# Fitting a minibinder to a HicA family toxin

The target is a HicA family toxin from an Acinetobacter type II toxin-antitoxin system.

Target sequence: MHSIKIISLLQSLGWICVRQTGSHNHFKHSEIKGLVTIPHPVQTLPKGTLKSIIRQAQIKIPLDMLMSKKGHKIDITTCCNRPL

Its site combines a hydrophobic patch, including L9, L13, I54, I59 and M65, with charged residues such as K5, K47, K51 and R55. The binder has 79 residues and meets this surface with two helices.

Starting binder: SPSEMVAIALDRKLDRHIRIINYMKVLRRNNEAGGGQEELEEDEELEGKSLEQLAEMAMQTKAEIQAIVAADDAAEASQ

Modelled complex:
């Protein structure tokens, strides 16, 4: 996995680069606690590095992506409509 | 090698996750008021899926990625 691909994925999931230290890029998320550090540029990220990124990022889907269909929301707490 | 096979499996699942997420982003933009013009990439797996179905597929792919990581952690711990 090229480092550019995993960075692109994190940015798509709402992670923002907040600091760069040499080749290391540090990412934070507004809703997920913790820091993700990605070395860049790297042609092929080692398995151990990929595993660490996956754990830190939790690969969470942003809620706005889940709720973006035609005014419908994924909300099980409101599935009890008027008939009840 | 076993370690290389794990890296390949992670790569494939991450690539699939990236494709699903990107497809959802384009589809969402096209569903917005005044949207609908951005071309979706041809993808036999993703064509015809709703945003809700695509989100379900992304959650399943995430679970598969996490399972690969957990299995590899267990294998490394036994070495």
């Amino acid at each position: 996995m090229h480092s550019i691909k995993i960075i692109s994925l994190l940015q798509s999931l709402g992670w923002i680069c907040v600091r760069q230290t040499g080749s290391h890029n540090h990412f934070k998320h507004s809703e997920i606690k913790g820091l993700v550090t990605i070395p860049h540029p790297v042609q092929t990220l080692p398995k151990g590095t990929l595993k660490s990124i996956i754990r830190q990022a939790q690969i969470k889907i942003p809620l706005d992506m889940l709720m973006s269909k035609k005014g419908h929301k994924i909300d099980i707490t409101t599935c009890c409509n008027r008939p009840l | 090698s076993p370690s290389e096979m794990v890296a390949i499996a992670l790569d494939r699942k991450l690539d699939r996750h990236i494709r699903i997420i990107n497809y959802m982003k384009v589809l969402r933009r096209n569903n917005e008021a005044g949207g609908g013009q951005e071309e979706l990439e041809e993808d036999e797996e993703l064509e015809g899926k709703s945003l809700e179905q695509l989100a379900e597929m992304a959650m399943q792919t995430k679970a598969e990625i996490q399972a690969i990581v957990a299995a590899d952690d267990a294998a490394e711990a036994s070495q």

The structures and binding effects described here may be plausible, but all are predictions and none is measured. Swaps always refer to the binder, and target residues are marked as such.

## The charged rim and the hydrophobic patch

If we introduce E52Y and D72T, should we expect the binder to improve? No, expect a decline. On helix 2, E52 forms a salt bridge with target K69, and D72 with target K47 and K51. Y52 finds no steady partner, and T72 only hydrogen-bonds to target K51. Giving up charge pairing is a likely cost.

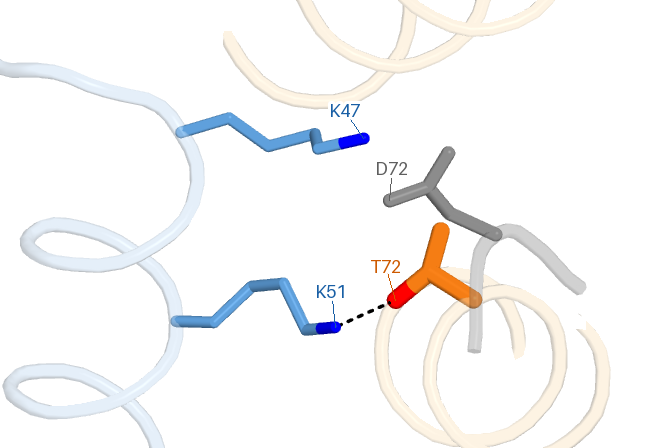
D72T beside target K47 and K51, with the old side chain gray, the new one orange and target residues blue. Here and below, any dashes link polar atoms that lie close in one sampled model; the description keeps to bonds found in a majority of the models.

Would a design with H17W and V69F outcompete the best design so far? No, it is predicted to lose. H17, on helix 1, touches target L9 and I59, while tryptophan keeps only the latter. F69, on helix 2, meets the same target K51 and I54 as valine. The extra bulk may hinder seating, since other helix 1 contacts also disappear.

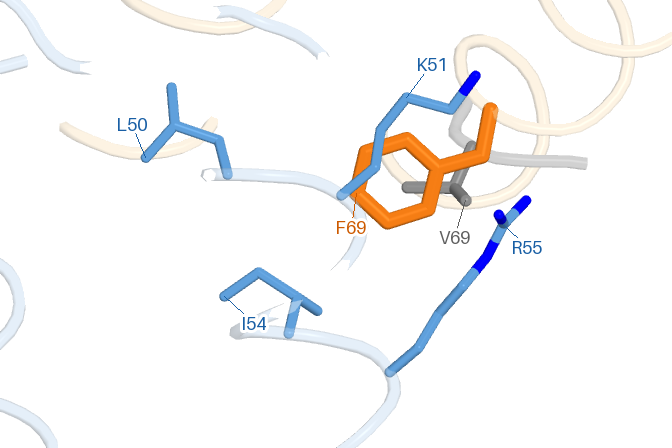
V69F with target L50, K51, I54 and R55.

Is predicted binding worse or better with L10F and K62I? Much worse. Position 10, on helix 1, trades target I54 for M1. Position 62, on helix 2, still touches target I59 but loses its hydrogen bond to the target's Q58 backbone. The binder shifts and sheds several hydrophobic contacts, suggesting a poorer fit.

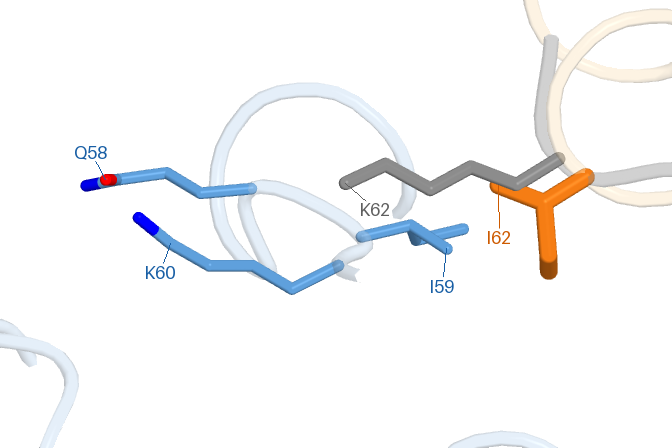
K62I near target Q58, I59 and K60.

After V6L and R28M, how well is this binder expected to bind? Probably less well than before. Early in helix 1, leucine rests against target K47 just as valine does. Farther along, methionine touches target D64 and M65 but cannot supply arginine's salt bridge and backbone hydrogen bond to target D64, which may explain the decline.

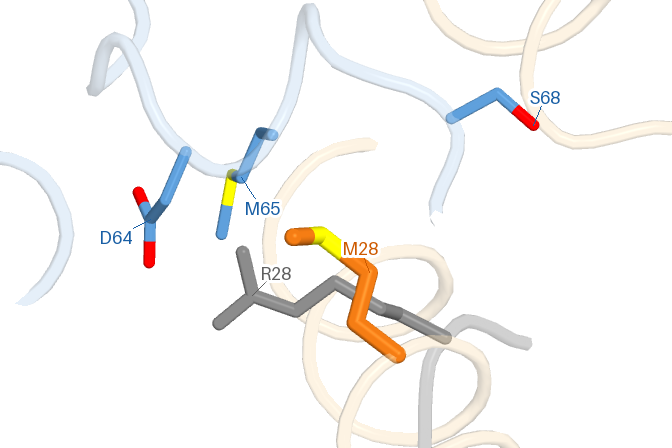
R28M beside target D64, M65 and S68.

What do V69L and E76D do to predicted affinity? They lower it. L69 still lies against target K51 and I54, and D76 keeps the salt bridges to target K47 and K51. Apart from H17 leaving target L9, the contacts offer little explanation.

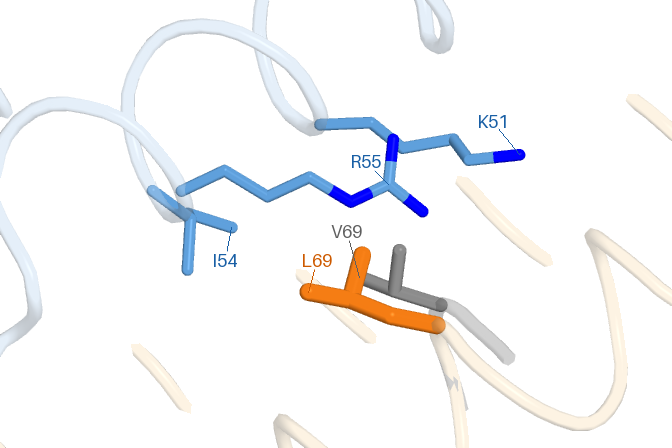
V69L with target K51, I54 and R55.

## The middle of helix 1 and position 62

Should we expect K13L and I18M to improve the binder? No, expect no meaningful change. Position 13 has no steady contact as either residue. Position 18 exchanges target K5 for S8 while staying on target L9. Nearby gains and losses may cancel, and the starting design stays in place.

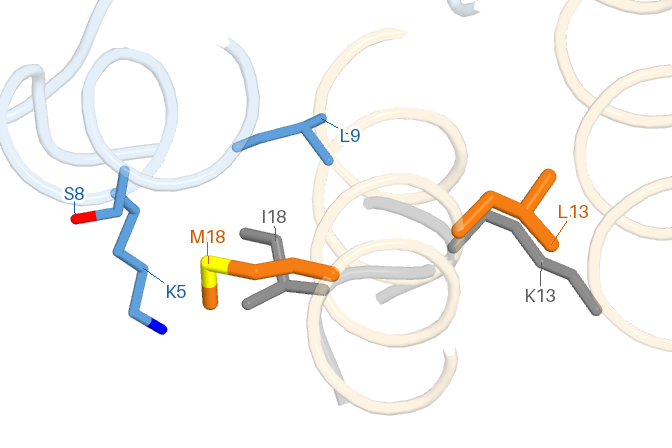
I18M and K13L, shown with target K5, S8 and L9.

Would the S3D and H17F design outcompete the best design so far? Yes, the prediction is that it would. At the start of helix 1, aspartate turns serine's hydrogen bond with target K47 into a salt bridge. F17 keeps target L9 and I59 and adds I61. Its nonpolar ring may suit the patch better than histidine, without tryptophan's bulk. Either swap could be responsible, and both are carried forward.

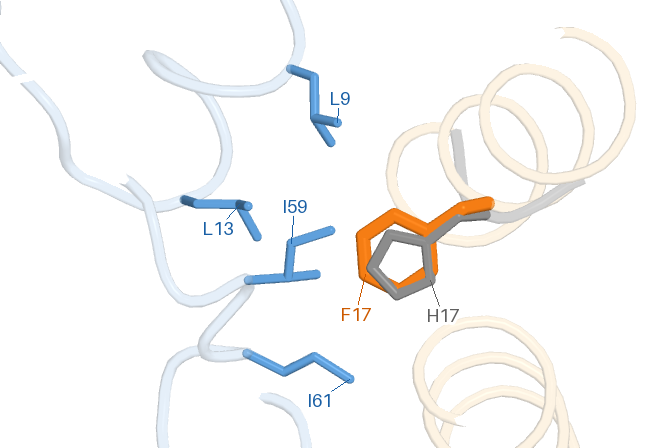
H17F among target L9, L13, I59 and I61.

Is binding expected to be worse or better with M24Y and K62E? Worse. Y24, on helix 1, keeps target M65 and adds hydrogen bonds to target S68 and the D64 backbone. However, E62 gives up lysine's packing and backbone hydrogen bond at target I59 and touches target K60 instead, while I21 loses target I61 and M65. The new hydrogen bonds apparently fail to compensate.

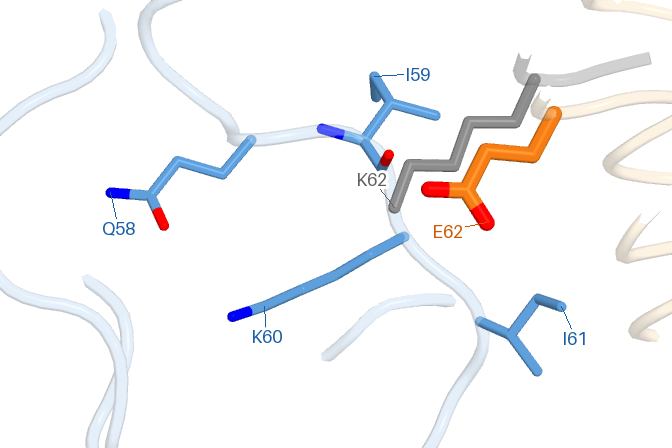
K62E near target Q58, I59, K60 and I61.

After I18A, E41P and K62Y, how well is the binder predicted to bind? Probably better than before. I18 touches target M1, K5 and L9, whereas alanine keeps only the last. Position 41, in a loop, has no steady target contact either way. Y62 loses the backbone hydrogen bond but spreads across target I59, K60 and L63. The binder shifts, perhaps helped by the room alanine frees. All three swaps are kept, though their shares are unknown.

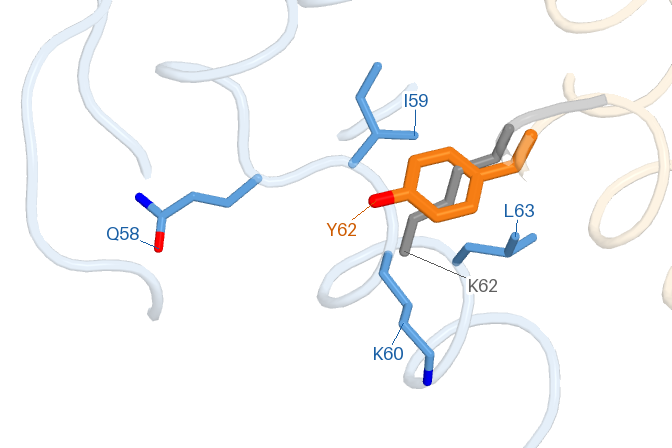
K62Y with target Q58, I59, K60 and L63.

## Position 10 and the face of helix 2

What do L10F, M59G and E76I do to predicted affinity? They lower it sharply. F10 adds target K51 to leucine's partners, target L50 and I54, but the binder sits in a different pose. Glycine loses methionine's packing against target L63 and M67 and may loosen helix 2. Isoleucine forfeits the salt bridges to target K47 and K51. Both designs with L10F fare badly, though neither isolates it.

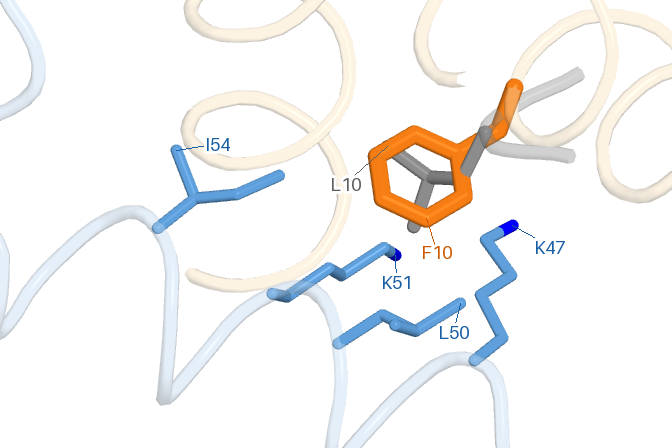
L10F by target K47, L50, K51 and I54, with the old binder laid onto the new pose.

If we introduce A55L and A58E, should we expect an improvement? No, expect a decline. On helix 2, position 55 moves from target M67 to I61 and L66. Position 58, which only grazes target L63 as alanine, now puts a charged side chain against nonpolar target I61. The pose shifts and M59 loses its partners, so the larger residues may crowd this face.

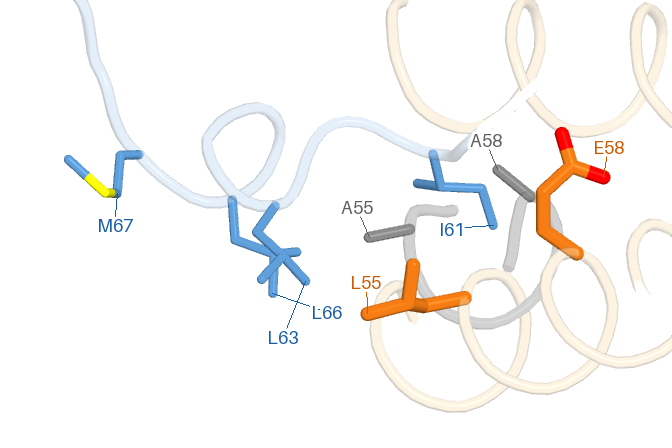
A55L and A58E with target I61, L63, L66 and M67.

Would a design with D11E and Y62S outcompete the best design so far? Yes, in the prediction it plausibly would. On helix 1, the longer glutamate loses aspartate's hydrogen bond to the target's M1 backbone, but stays against that residue and reaches target K5 for a salt bridge. Serine gives up tyrosine's broad packing and hydrogen-bonds to the target's I59 backbone. As the binder shifts, L14 gains target I59 and I21 regains target I61. The new charge pair and the reseating may both help, and both swaps are carried forward.

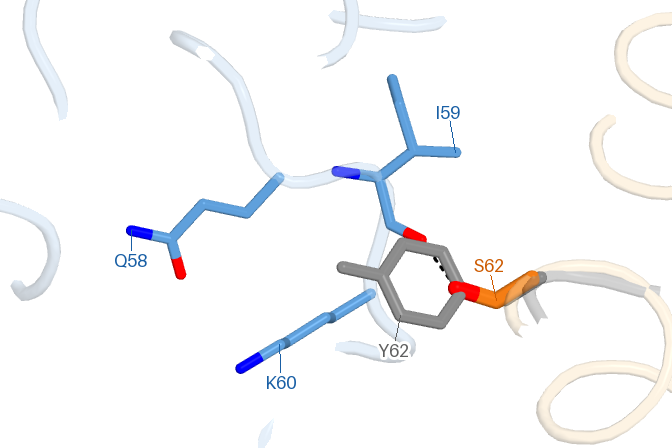
Y62S by target Q58, I59 and K60, with the old binder laid onto the new pose.

## Around the target's N-terminus and the flanks of the site

Is predicted binding worse or better with L14F, E52G and A58E? Far worse. L14, on helix 1, nestles among target M1, I6, L9, L50, I54 and I59, and phenylalanine loses target L50. G52 drops glutamate's contact with target I74, and E58 loses alanine's faint touch on target I61. The pose shifts, possibly from a misfitting ring combined with a more flexible helix 2.

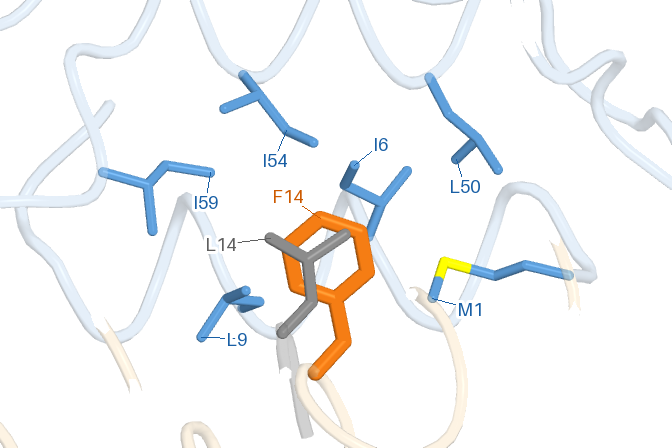
L14F among target M1, I6, L9, L50, I54 and I59.

After E11Y and Q66M, how well is the binder expected to bind? Probably much less well than before. Tyrosine touches target M1, L45 and L50 and forms backbone hydrogen bonds, but loses the salt bridge to target K5. On helix 2, methionine lies against target I54, Q58 and I59 in place of glutamine's hydrogen bond to the target's Q58 backbone. Added packing seems a poor substitute for these particular polar links.

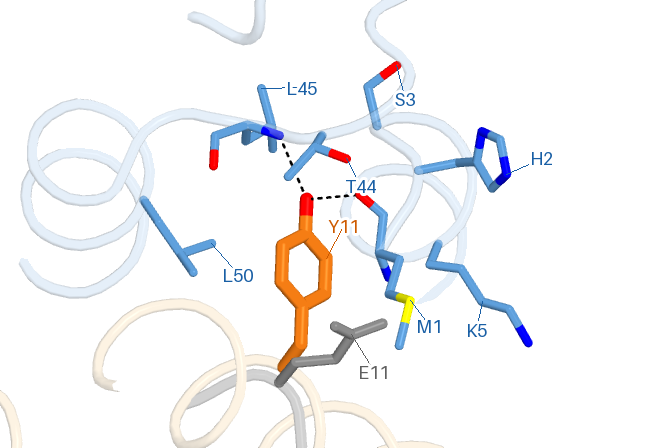
E11Y with target residues including M1, K5, L45 and L50.

What do L14S and A55Q do to predicted affinity? They lower it. Serine merely brushes target M1 and L9, leaving leucine's hydrophobic niche largely unfilled. Q55 reaches target M67, replacing alanine's faint contacts with target I61 and L66. The lost packing at position 14 is the likelier cause.

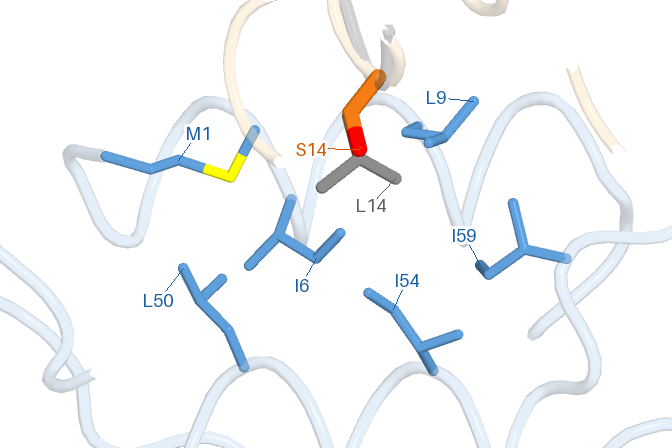
L14S among target M1, I6, L9, L50, I54 and I59.

Should we expect D15E and E52Y to improve the binder? No, expect no meaningful change, so neither is kept. Either acid at position 15, on helix 1, pairs with target K5. Position 52 exchanges target I74 for C79. Unlike in the starting design, E52 here has no salt bridge to lose, which may make tyrosine tolerable.

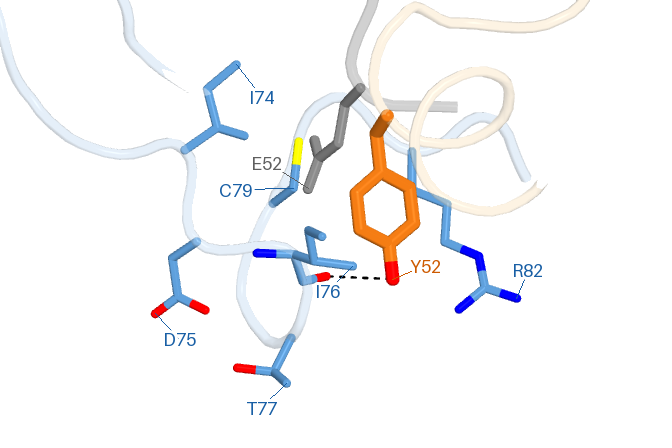
E52Y near target I74, I76 and C79.

Would the L14F and M24I design outcompete the best design so far? No, it is predicted to lose. F14 again misses target L50, and the shorter, branched I24 keeps target M65 but loses methionine's reach to target I61. Both swaps stay hydrophobic, which suggests that shape matters too.

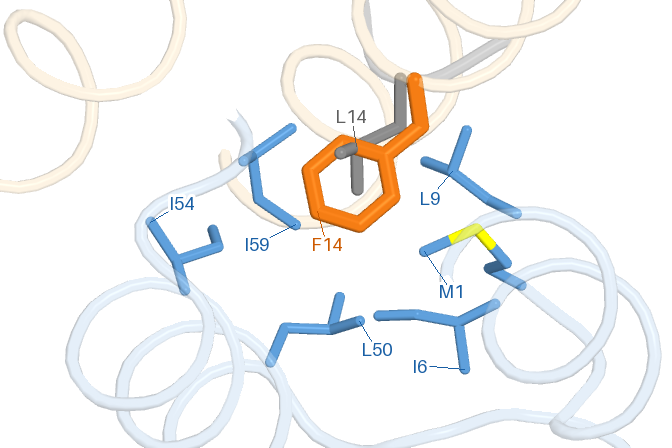
L14F with target M1, I6, L9, L50, I54 and I59.

Is binding expected to be worse or better with E11F and K25T? Worse. F11 lies against target M1, K5 and L9 without glutamate's salt bridge, and L14 loses target M1 and I6. On helix 1, K25 touches target S12 and M65 and hydrogen-bonds to the former's backbone, whereas threonine hardly reaches target M65. Both losses of polar contact may contribute.

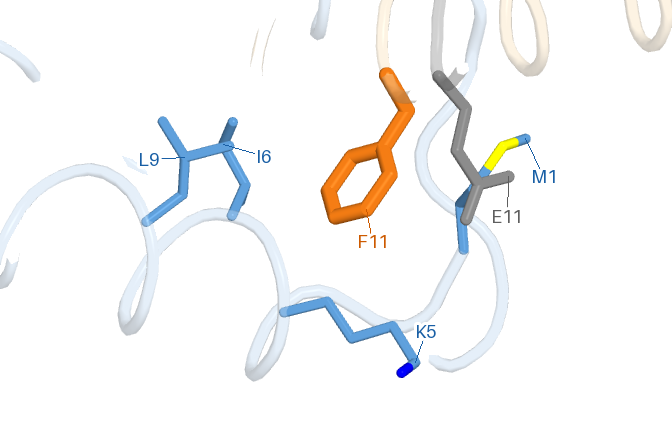
E11F beside target M1, K5, I6 and L9.

## What this target wants

The best design overall carries S3D, D11E, H17F, I18A, E41P and K62S. It is predicted to bind far better than the start, with a confidently modelled interface.

Final binder: SPDEMVAIALERKLDRFARIINYMKVLRRNNEAGGGQEELPEDEELEGKSLEQLAEMAMQTSAEIQAIVAADDAAEASQ

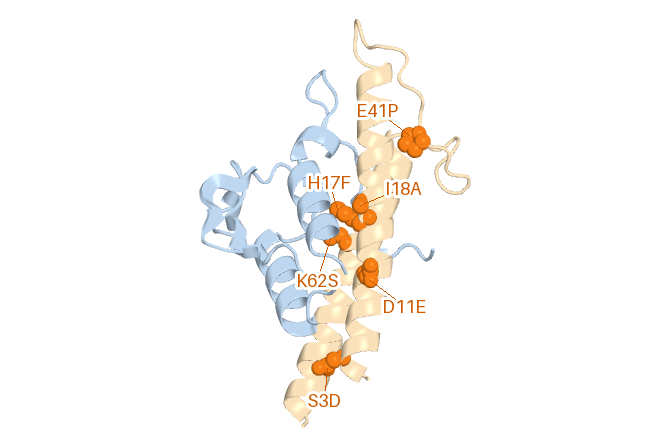
The final complex, with the target pale blue, the binder pale orange and side chains changed from the start as orange spheres.

The predictions favor a well-fitted hydrophobic stripe on the binder: leucines at 10 and 14, phenylalanine at 17, I21 and M24, supported by I65 and V69 on helix 2. These cover the target's patch from M1 and L50 across to I61 and M65. Small residues suffice at binder positions 18, 55 and 58.

Around that stripe, they favor acids at binder positions 3, 72, 73 and 76 facing target K47, K51 and R55, and at 11 and 15 facing target K5. Binder K25, R28, S62 and Q66 supply hydrogen bonds to the target's backbone, although position 62 also accommodates tyrosine.

Because the swaps come in groups, single-position lessons remain inferences. The predictions argue against aromatic rings at 10, 11, 14 and 69, tryptophan at 17, serine at 14, glycine within helix 2, and exchanging the rim's salt bridges for nonpolar bulk.